Nanobody variants against a bacterial single-stranded DNA-binding protein

The target is a bacterial single-stranded DNA-binding protein, which coats and protects exposed DNA strands. Its sequence is: MNALKNHVQLIGNLGQDPEIKQLESGKTLAKFSLATTESYKNKKGEYVNDTQWHSIIAWDNLAQIAEKYLHKGKQVALVGKLNHRQYEDKEGIKRYVTEIVASDLMMLGKREPATEDELPF

The binder is a nanobody, starting from this sequence: EVQLVESGGGLVQPGGSLTLSCAASGFVFDIRNRAWYRQAPGKKRELVAGINPGGNTNYMDSVKGRFTISRDNAKNSVYLQMNSLRAEDTAVYYCATSERISVMAGIPESAYSLWGQGTLVTVSS

Structure prediction before any mutation:
Amino acid sequence: MNALKNHVQLIGNLGQDPEIKQLESGKTLAKFSLATTESYKNKKGEYVNDTQWHSIIAWDNLAQIAEKYLHKGKQVALVGKLNHRQYEDKEGIKRYVTEIVASDLMMLGKREPATEDELPF
Amino acid sequence: EVQLVESGGGLVQPGGSLTLSCAASGFVFDIRNRAWYRQAPGKKRELVAGINPGGNTNYMDSVKGRFTISRDNAKNSVYLQMNSLRAEDTAVYYCATSERISVMAGIPESAYSLWGQGTLVTVSS
């Protein structure tokens, strides 16, 4: 029931390495895009791909994990919430964005060791 | 493949203390939600404590103030400090690790994909 208020689940691939910002507050922010692709046959029987791009935000420890382990092309499953906000660009124009603030992340595909010294012991 | 190995179980008198340890092998451990579960004879397995990569914790009500979960990512280990033990704490204790990374310490039991073999804790006079 509480998930009905604001809940997003996506499975997709990163478009580029995460962008990391360290805020003056001490918080760490990671931003990345996630592509979700659906394939279907159109009315003429042709195979078509529909790709949607989603703006993902992660904070603090999740941001640090994104920096360390996520890269262009990495497939992930994530859960988060929609956040609609506005800002003024360099030219003073109001812009509206929809971002997904991630709360849960699962890396998909084969496990990649970070270094040999990360083995147990 | 990855293994979780619990240690530190044993026989202890009521009011006593034990520290359980869970070492992991075979992969980077610092990004995983971890938990301790327990199962007494004839009962369902139940969450004792959980911890996320950032160090946030949650506890079942009956152990709050008595048990402390902690982690040492450099040693790929998670610990359960158990104080003021009671007969009702008698159970096999299991270490669990999830592929899910959450900002919450509490995640569903089904999210834990890797489990140890368990270590027996017996609290009796």

The site on the target spans a helical face (Asn61, Leu62, Ile65, Lys68 and Tyr69), a strand from Ser103 to Met107, and the loop residues Pro120 and Phe121. Numbering runs sequentially along each chain and follows no antibody scheme. All structures and binding effects here are computed, not measured, and may be mistaken.

At the start, the binder's Ile31 in CDR1 and Pro53 in CDR2 rest on the helix, while Ile101 and Val103 in CDR3 touch the helix and form backbone hydrogen bonds with the strand. Each round is made from, and compared with, the parent sequence, meaning the best design so far.

Round 1. The binder's Pro53 lies against target Ile65. Is methionine in place of Pro53 an upgrade over the parent sequence for binding?

Result: Yes, it is a predicted upgrade, and the edit is kept. Met53 holds on to target Ile65 and also reaches Asn61 and Leu62. The longer, flexible side chain probably covers more of this largely nonpolar patch.

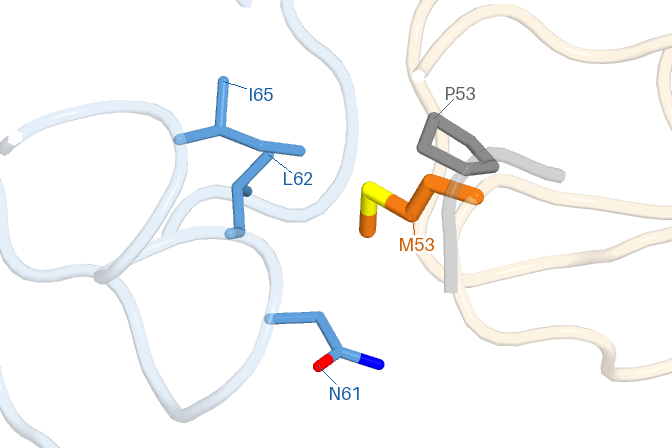
Methionine in place of Pro53, with the old side chain in gray, the new one in orange, and target Asn61, Leu62 and Ile65 in blue. Each close-up shows one of several predicted models, with close polar atoms joined by dashes; the text counts only contacts that most of the models share.

Round 2. The binder's Arg34, in CDR1, has no lasting target contact, while its Val103 touches target Leu62 and Ser103 and shares a backbone hydrogen bond with the latter. Is it worth putting methionine in place of Arg34 and isoleucine in place of Val103?

Result: Probably, yes. A gain in binding is predicted, and both edits carry forward. Ile103 repeats valine's contacts, and Met34 finds no steady partner. Binder Arg100 and Ile101 lose their packing against target Asp104 and Leu105, respectively, so the contacts do not explain the gain.

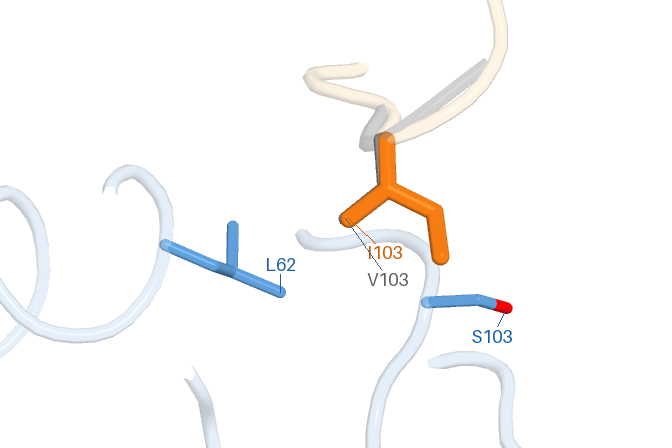
Isoleucine in place of Val103, beside target Leu62 and Ser103.

Round 3. The binder's Ile103 sits against target Leu62 and Ser103. Does valine in place of Ile103, with Met34 retained, improve binding?

Result: No, it is predicted to be roughly neutral, and the parent sequence stays. Valine makes the same contacts, and binder Arg100 again leans on target Asp104. Since the two residues seem interchangeable here, the previous gain probably came from Met34, perhaps through an effect within the nanobody.

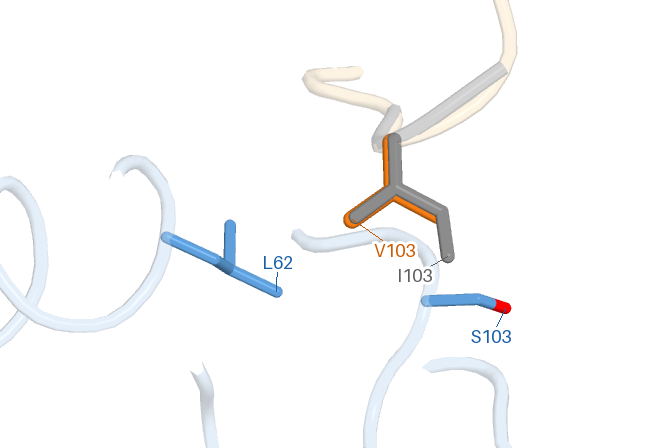
Valine in place of Ile103, beside target Leu62 and Ser103.

Round 4. The binder's Gly54, in CDR2, only grazes target Asn61. What is the expected affinity change with glutamine in place of Gly54?

Result: A decrease is expected, so glycine stays. Gln54 rests on target Asn61 and hydrogen bonds to it, while binder Glu99 and Arg100 gain packing against target Met106 and Asp104. The added contacts do not account for the loss. The loop may depend on glycine's small size or backbone freedom.

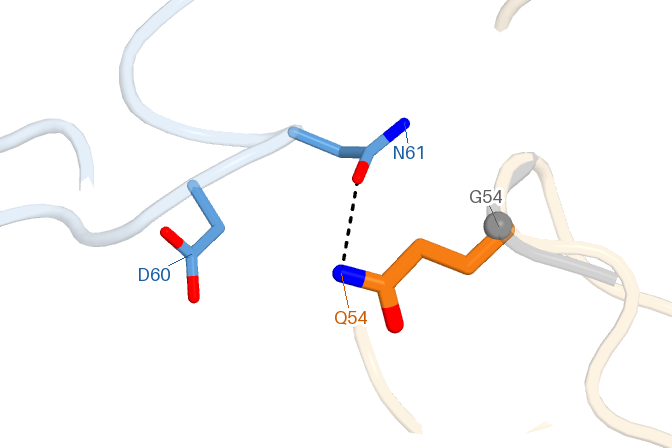
Glutamine in place of Gly54, near target Asp60 and Asn61.

Round 5. In CDR3, the binder's Ile103 touches target Leu62 and pairs with the backbone of target Ser103. Does leucine in place of Ile103 make the binder less effective?

Result: Yes, less effective by prediction, and the edit is dropped. Leu103 keeps the same partners, and binder Glu99 and Arg100 add packing on the target strand. One possible reason is that isoleucine and valine, which branch at the beta carbon, favor an extended backbone more than leucine does.

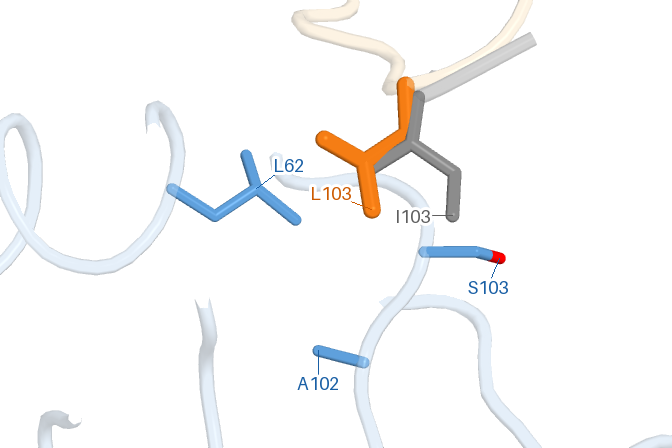
Leucine in place of Ile103, with target Leu62, Ala102 and Ser103.

Round 6. The binder's Ser102, in CDR3, hydrogen bonds to target Asp104. Is arginine in place of Ser102 an upgrade for binding?

Result: No, it is a large predicted downgrade, and serine stays. The variant cannot be placed reliably on the target. Although arginine's charge complements aspartate, its bulk may not fit where CDR3 runs close along the strand.

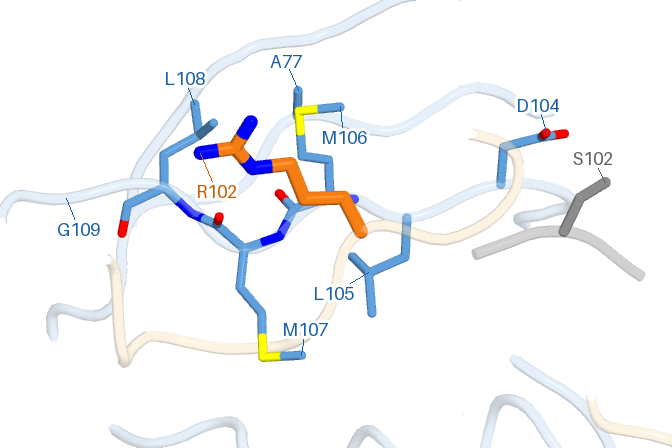
Arginine in place of Ser102, with the variant laid onto the earlier design's pose, near target Ala77 and Asp104 through Gly109.

Round 7. The binder's Gly54 makes only glancing contact with target Asn61. Is leucine in place of Gly54 worth it?

Result: Probably not; binding is predicted to fall sharply, and the parent sequence is unchanged. No dependable arrangement of the complex emerges. With both a polar and a nonpolar replacement faring worse, the difficulty seems to be giving up glycine for a sizable side chain.

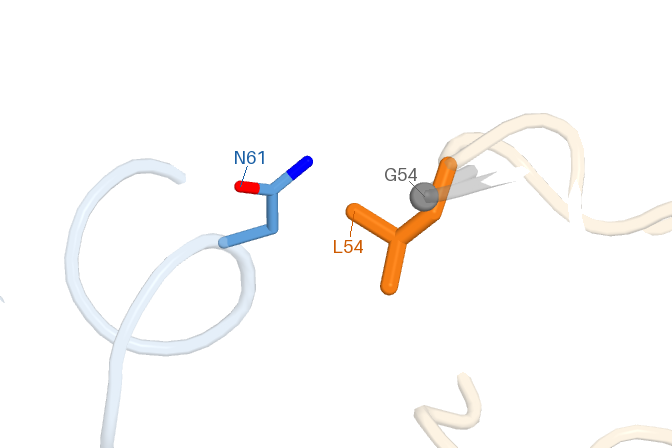
Leucine in place of Gly54, next to target Asn61.

Round 8. The binder's Val28, in CDR1, just brushes target Tyr69. Does tryptophan in place of Val28 improve binding?

Result: No, it makes predicted binding far worse, and valine is retained. The binder's position becomes too uncertain to assign contacts. The large indole ring may be more than this edge of the site can accommodate.

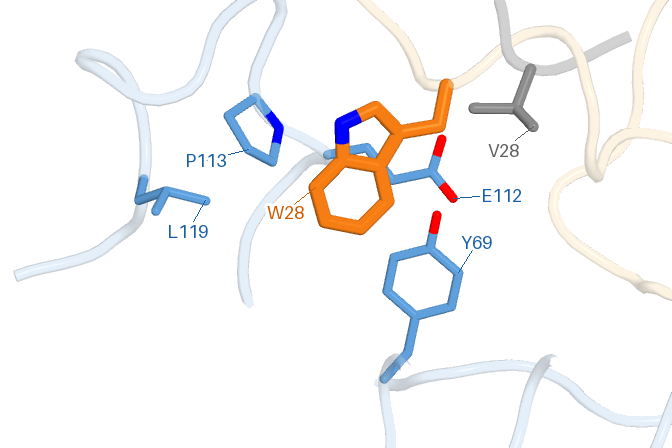
Tryptophan in place of Val28, with target Tyr69, Glu112, Pro113 and Leu119.

Round 9. The binder's Arg100, in CDR3, forms a salt bridge with target Asp104. What affinity change is expected with histidine in place of Arg100?

Result: A large decrease is predicted, so arginine stays. The modelled complex has no trustworthy geometry. Histidine is shorter and mostly uncharged at neutral pH, so it probably cannot maintain the salt bridge.

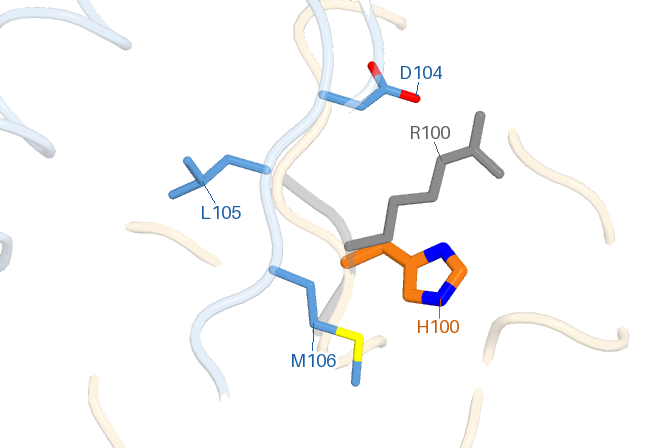
Histidine in place of Arg100, near target Asp104, Leu105 and Met106.

Round 10. The binder's Asp30, in CDR1, has no consistent partner on the target. Does glutamate in place of Asp30 make the binder less effective?

Result: No, it is predicted to be more effective, and Glu30 joins the parent sequence. It forms a salt bridge with target Lys68 and a hydrogen bond with target Tyr69. Binder Val28, Glu99 and Ile101 also settle against target Tyr69, Met106 and Leu105, respectively. One extra methylene probably brings the same negative charge within reach of the helix.

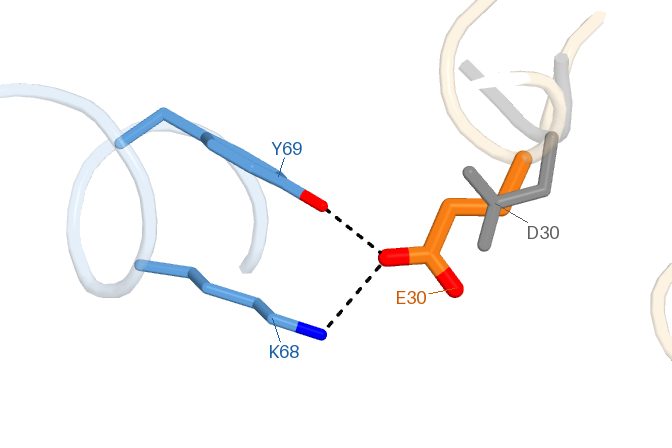
Glutamate in place of Asp30, with target Lys68 and Tyr69.

Round 11. In CDR3, the binder's Ser102 hydrogen bonds to target Asp104, and its Ala111 rests on target Pro120. Is methionine in place of Ser102, together with phenylalanine in place of Ala111, an upgrade?

Result: No, predicted binding takes a steep downgrade, and neither edit is kept. The variant finds no convincing placement. Both edits add bulk where small residues meet the target, and methionine gives up serine's hydroxyl, so either could be responsible.

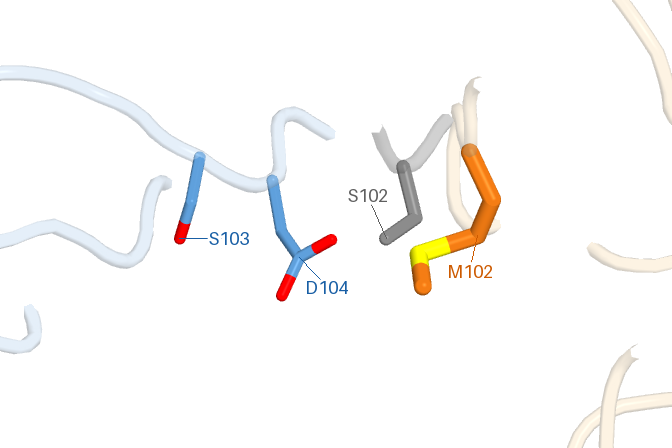
Methionine in place of Ser102, beside target Ser103 and Asp104.

Round 12. The binder's Val28 now lies against target Tyr69. Its Arg100 forms a salt bridge with target Asp104, hydrogen bonds to the backbone of target Pro120, and presses on that proline and neighboring Phe121. Are isoleucine in place of Val28 and lysine in place of Arg100 worth it?

Result: Probably not; a large fall in binding is predicted, and both edits are dropped. Ile28 still touches target Tyr69. Lys100 lies against target Asp104 and keeps the salt bridge, but loses Pro120 and Phe121. This suggests that arginine's broad, flat guanidinium group offers more than charge, though neither edit is tested alone.

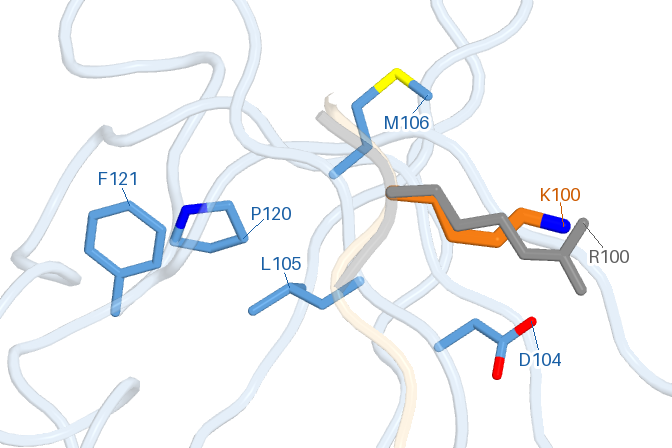
Lysine in place of Arg100, with target Asp104, Met106, Pro120 and Phe121.

Round 13. The binder's Val28 and Ala111 touch target Tyr69 and Pro120, respectively. Does threonine in place of Val28, with serine in place of Ala111, improve binding?

Result: No, the computed effect is roughly neutral, and the parent sequence stands. Thr28 still meets target Tyr69, while Ser111 has no persistent contact. Threonine's valine-like shape probably preserves the fit, and the alanine contact may matter little, although the two effects could offset each other.

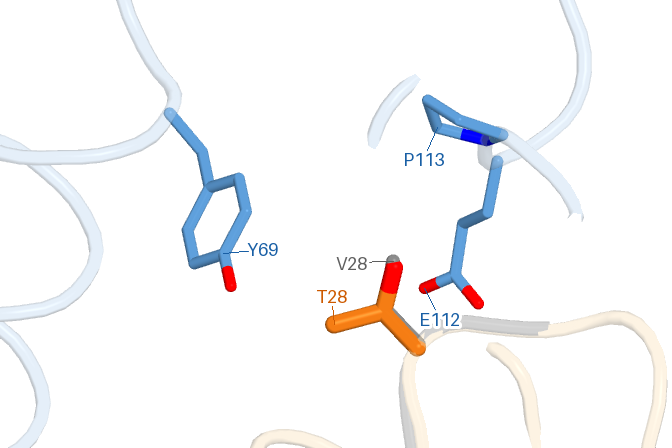
Threonine in place of Val28, with the old binder laid onto the new pose, near target Tyr69, Glu112 and Pro113.

Round 14. The binder's Ser102 holds its hydrogen bond to target Asp104. What is the expected affinity change with threonine in place of Ser102?

Result: A large decrease is expected, and serine remains. No reliable bound structure is obtained. Threonine keeps the hydroxyl and adds only a methyl group, which suggests there is very little spare room here. That also fits the arginine and methionine variants.

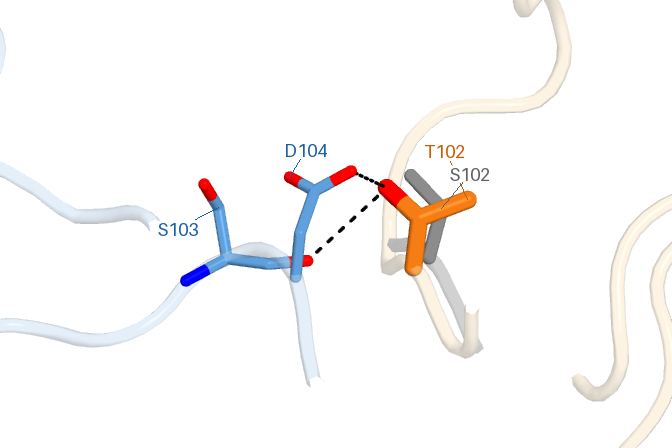
Threonine in place of Ser102, beside target Ser103 and Asp104.

Round 15. The binder's Gly54 skims target Asn61, and its Ile103 touches target Ser103 and bonds to that residue's backbone. Do leucine in place of Gly54 and valine in place of Ile103 make the binder less effective?

Result: Yes, it is predicted to be far less effective, and neither edit is kept. Leu54 reaches target Asn61 and Ile65, while Val103 keeps isoleucine's contacts and adds target Leu62. Leucine is the likelier cause, since it was very costly alone in round 7, whereas valine was neutral in round 3.

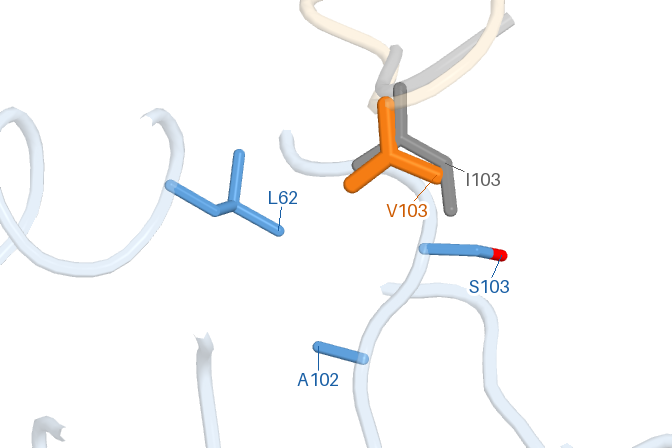
Valine in place of Ile103, with target Leu62, Ala102 and Ser103.

The best design overall comes from round 10 and is predicted to bind far better than the start. It carries Glu30, Met34, Met53 and Ile103, and its sequence is: EVQLVESGGGLVQPGGSLTLSCAASGFVFEIRNMAWYRQAPGKKRELVAGINMGGNTNYMDSVKGRFTISRDNAKNSVYLQMNSLRAEDTAVYYCATSERISIMAGIPESAYSLWGQGTLVTVSS

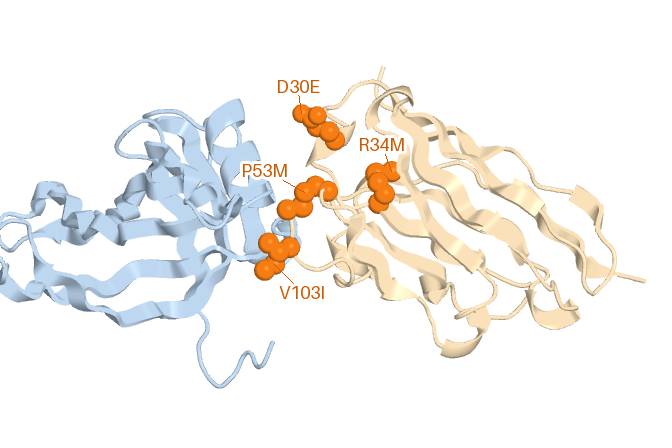
The whole final complex, with the target in pale blue, the binder in pale orange and the side chains that differ from the start as orange spheres.

What does this target want from a binder? On the helix, the predictions favor nonpolar cover, with binder Ile31, Met53 and Ile101 gathered around target Ile65, and a glutamate at binder position 30 that reaches target Lys68 and Tyr69. Along the strand, they favor backbone pairing through binder positions 101 and 103, with isoleucine or valine at 103. Target Asp104 is best met by the binder's small Ser102 and its Arg100, which also engages the target loop. Methionine appears preferable to arginine at binder position 34, for reasons the contacts do not reveal.

In the binder, the predictions favor keeping Gly54 and a valine-sized residue at 28, and avoiding larger side chains at 102, leucine at 103, and histidine or possibly lysine at 100. Extra contacts alone do not ensure better predicted binding, particularly where they may cost a loop its preferred shape.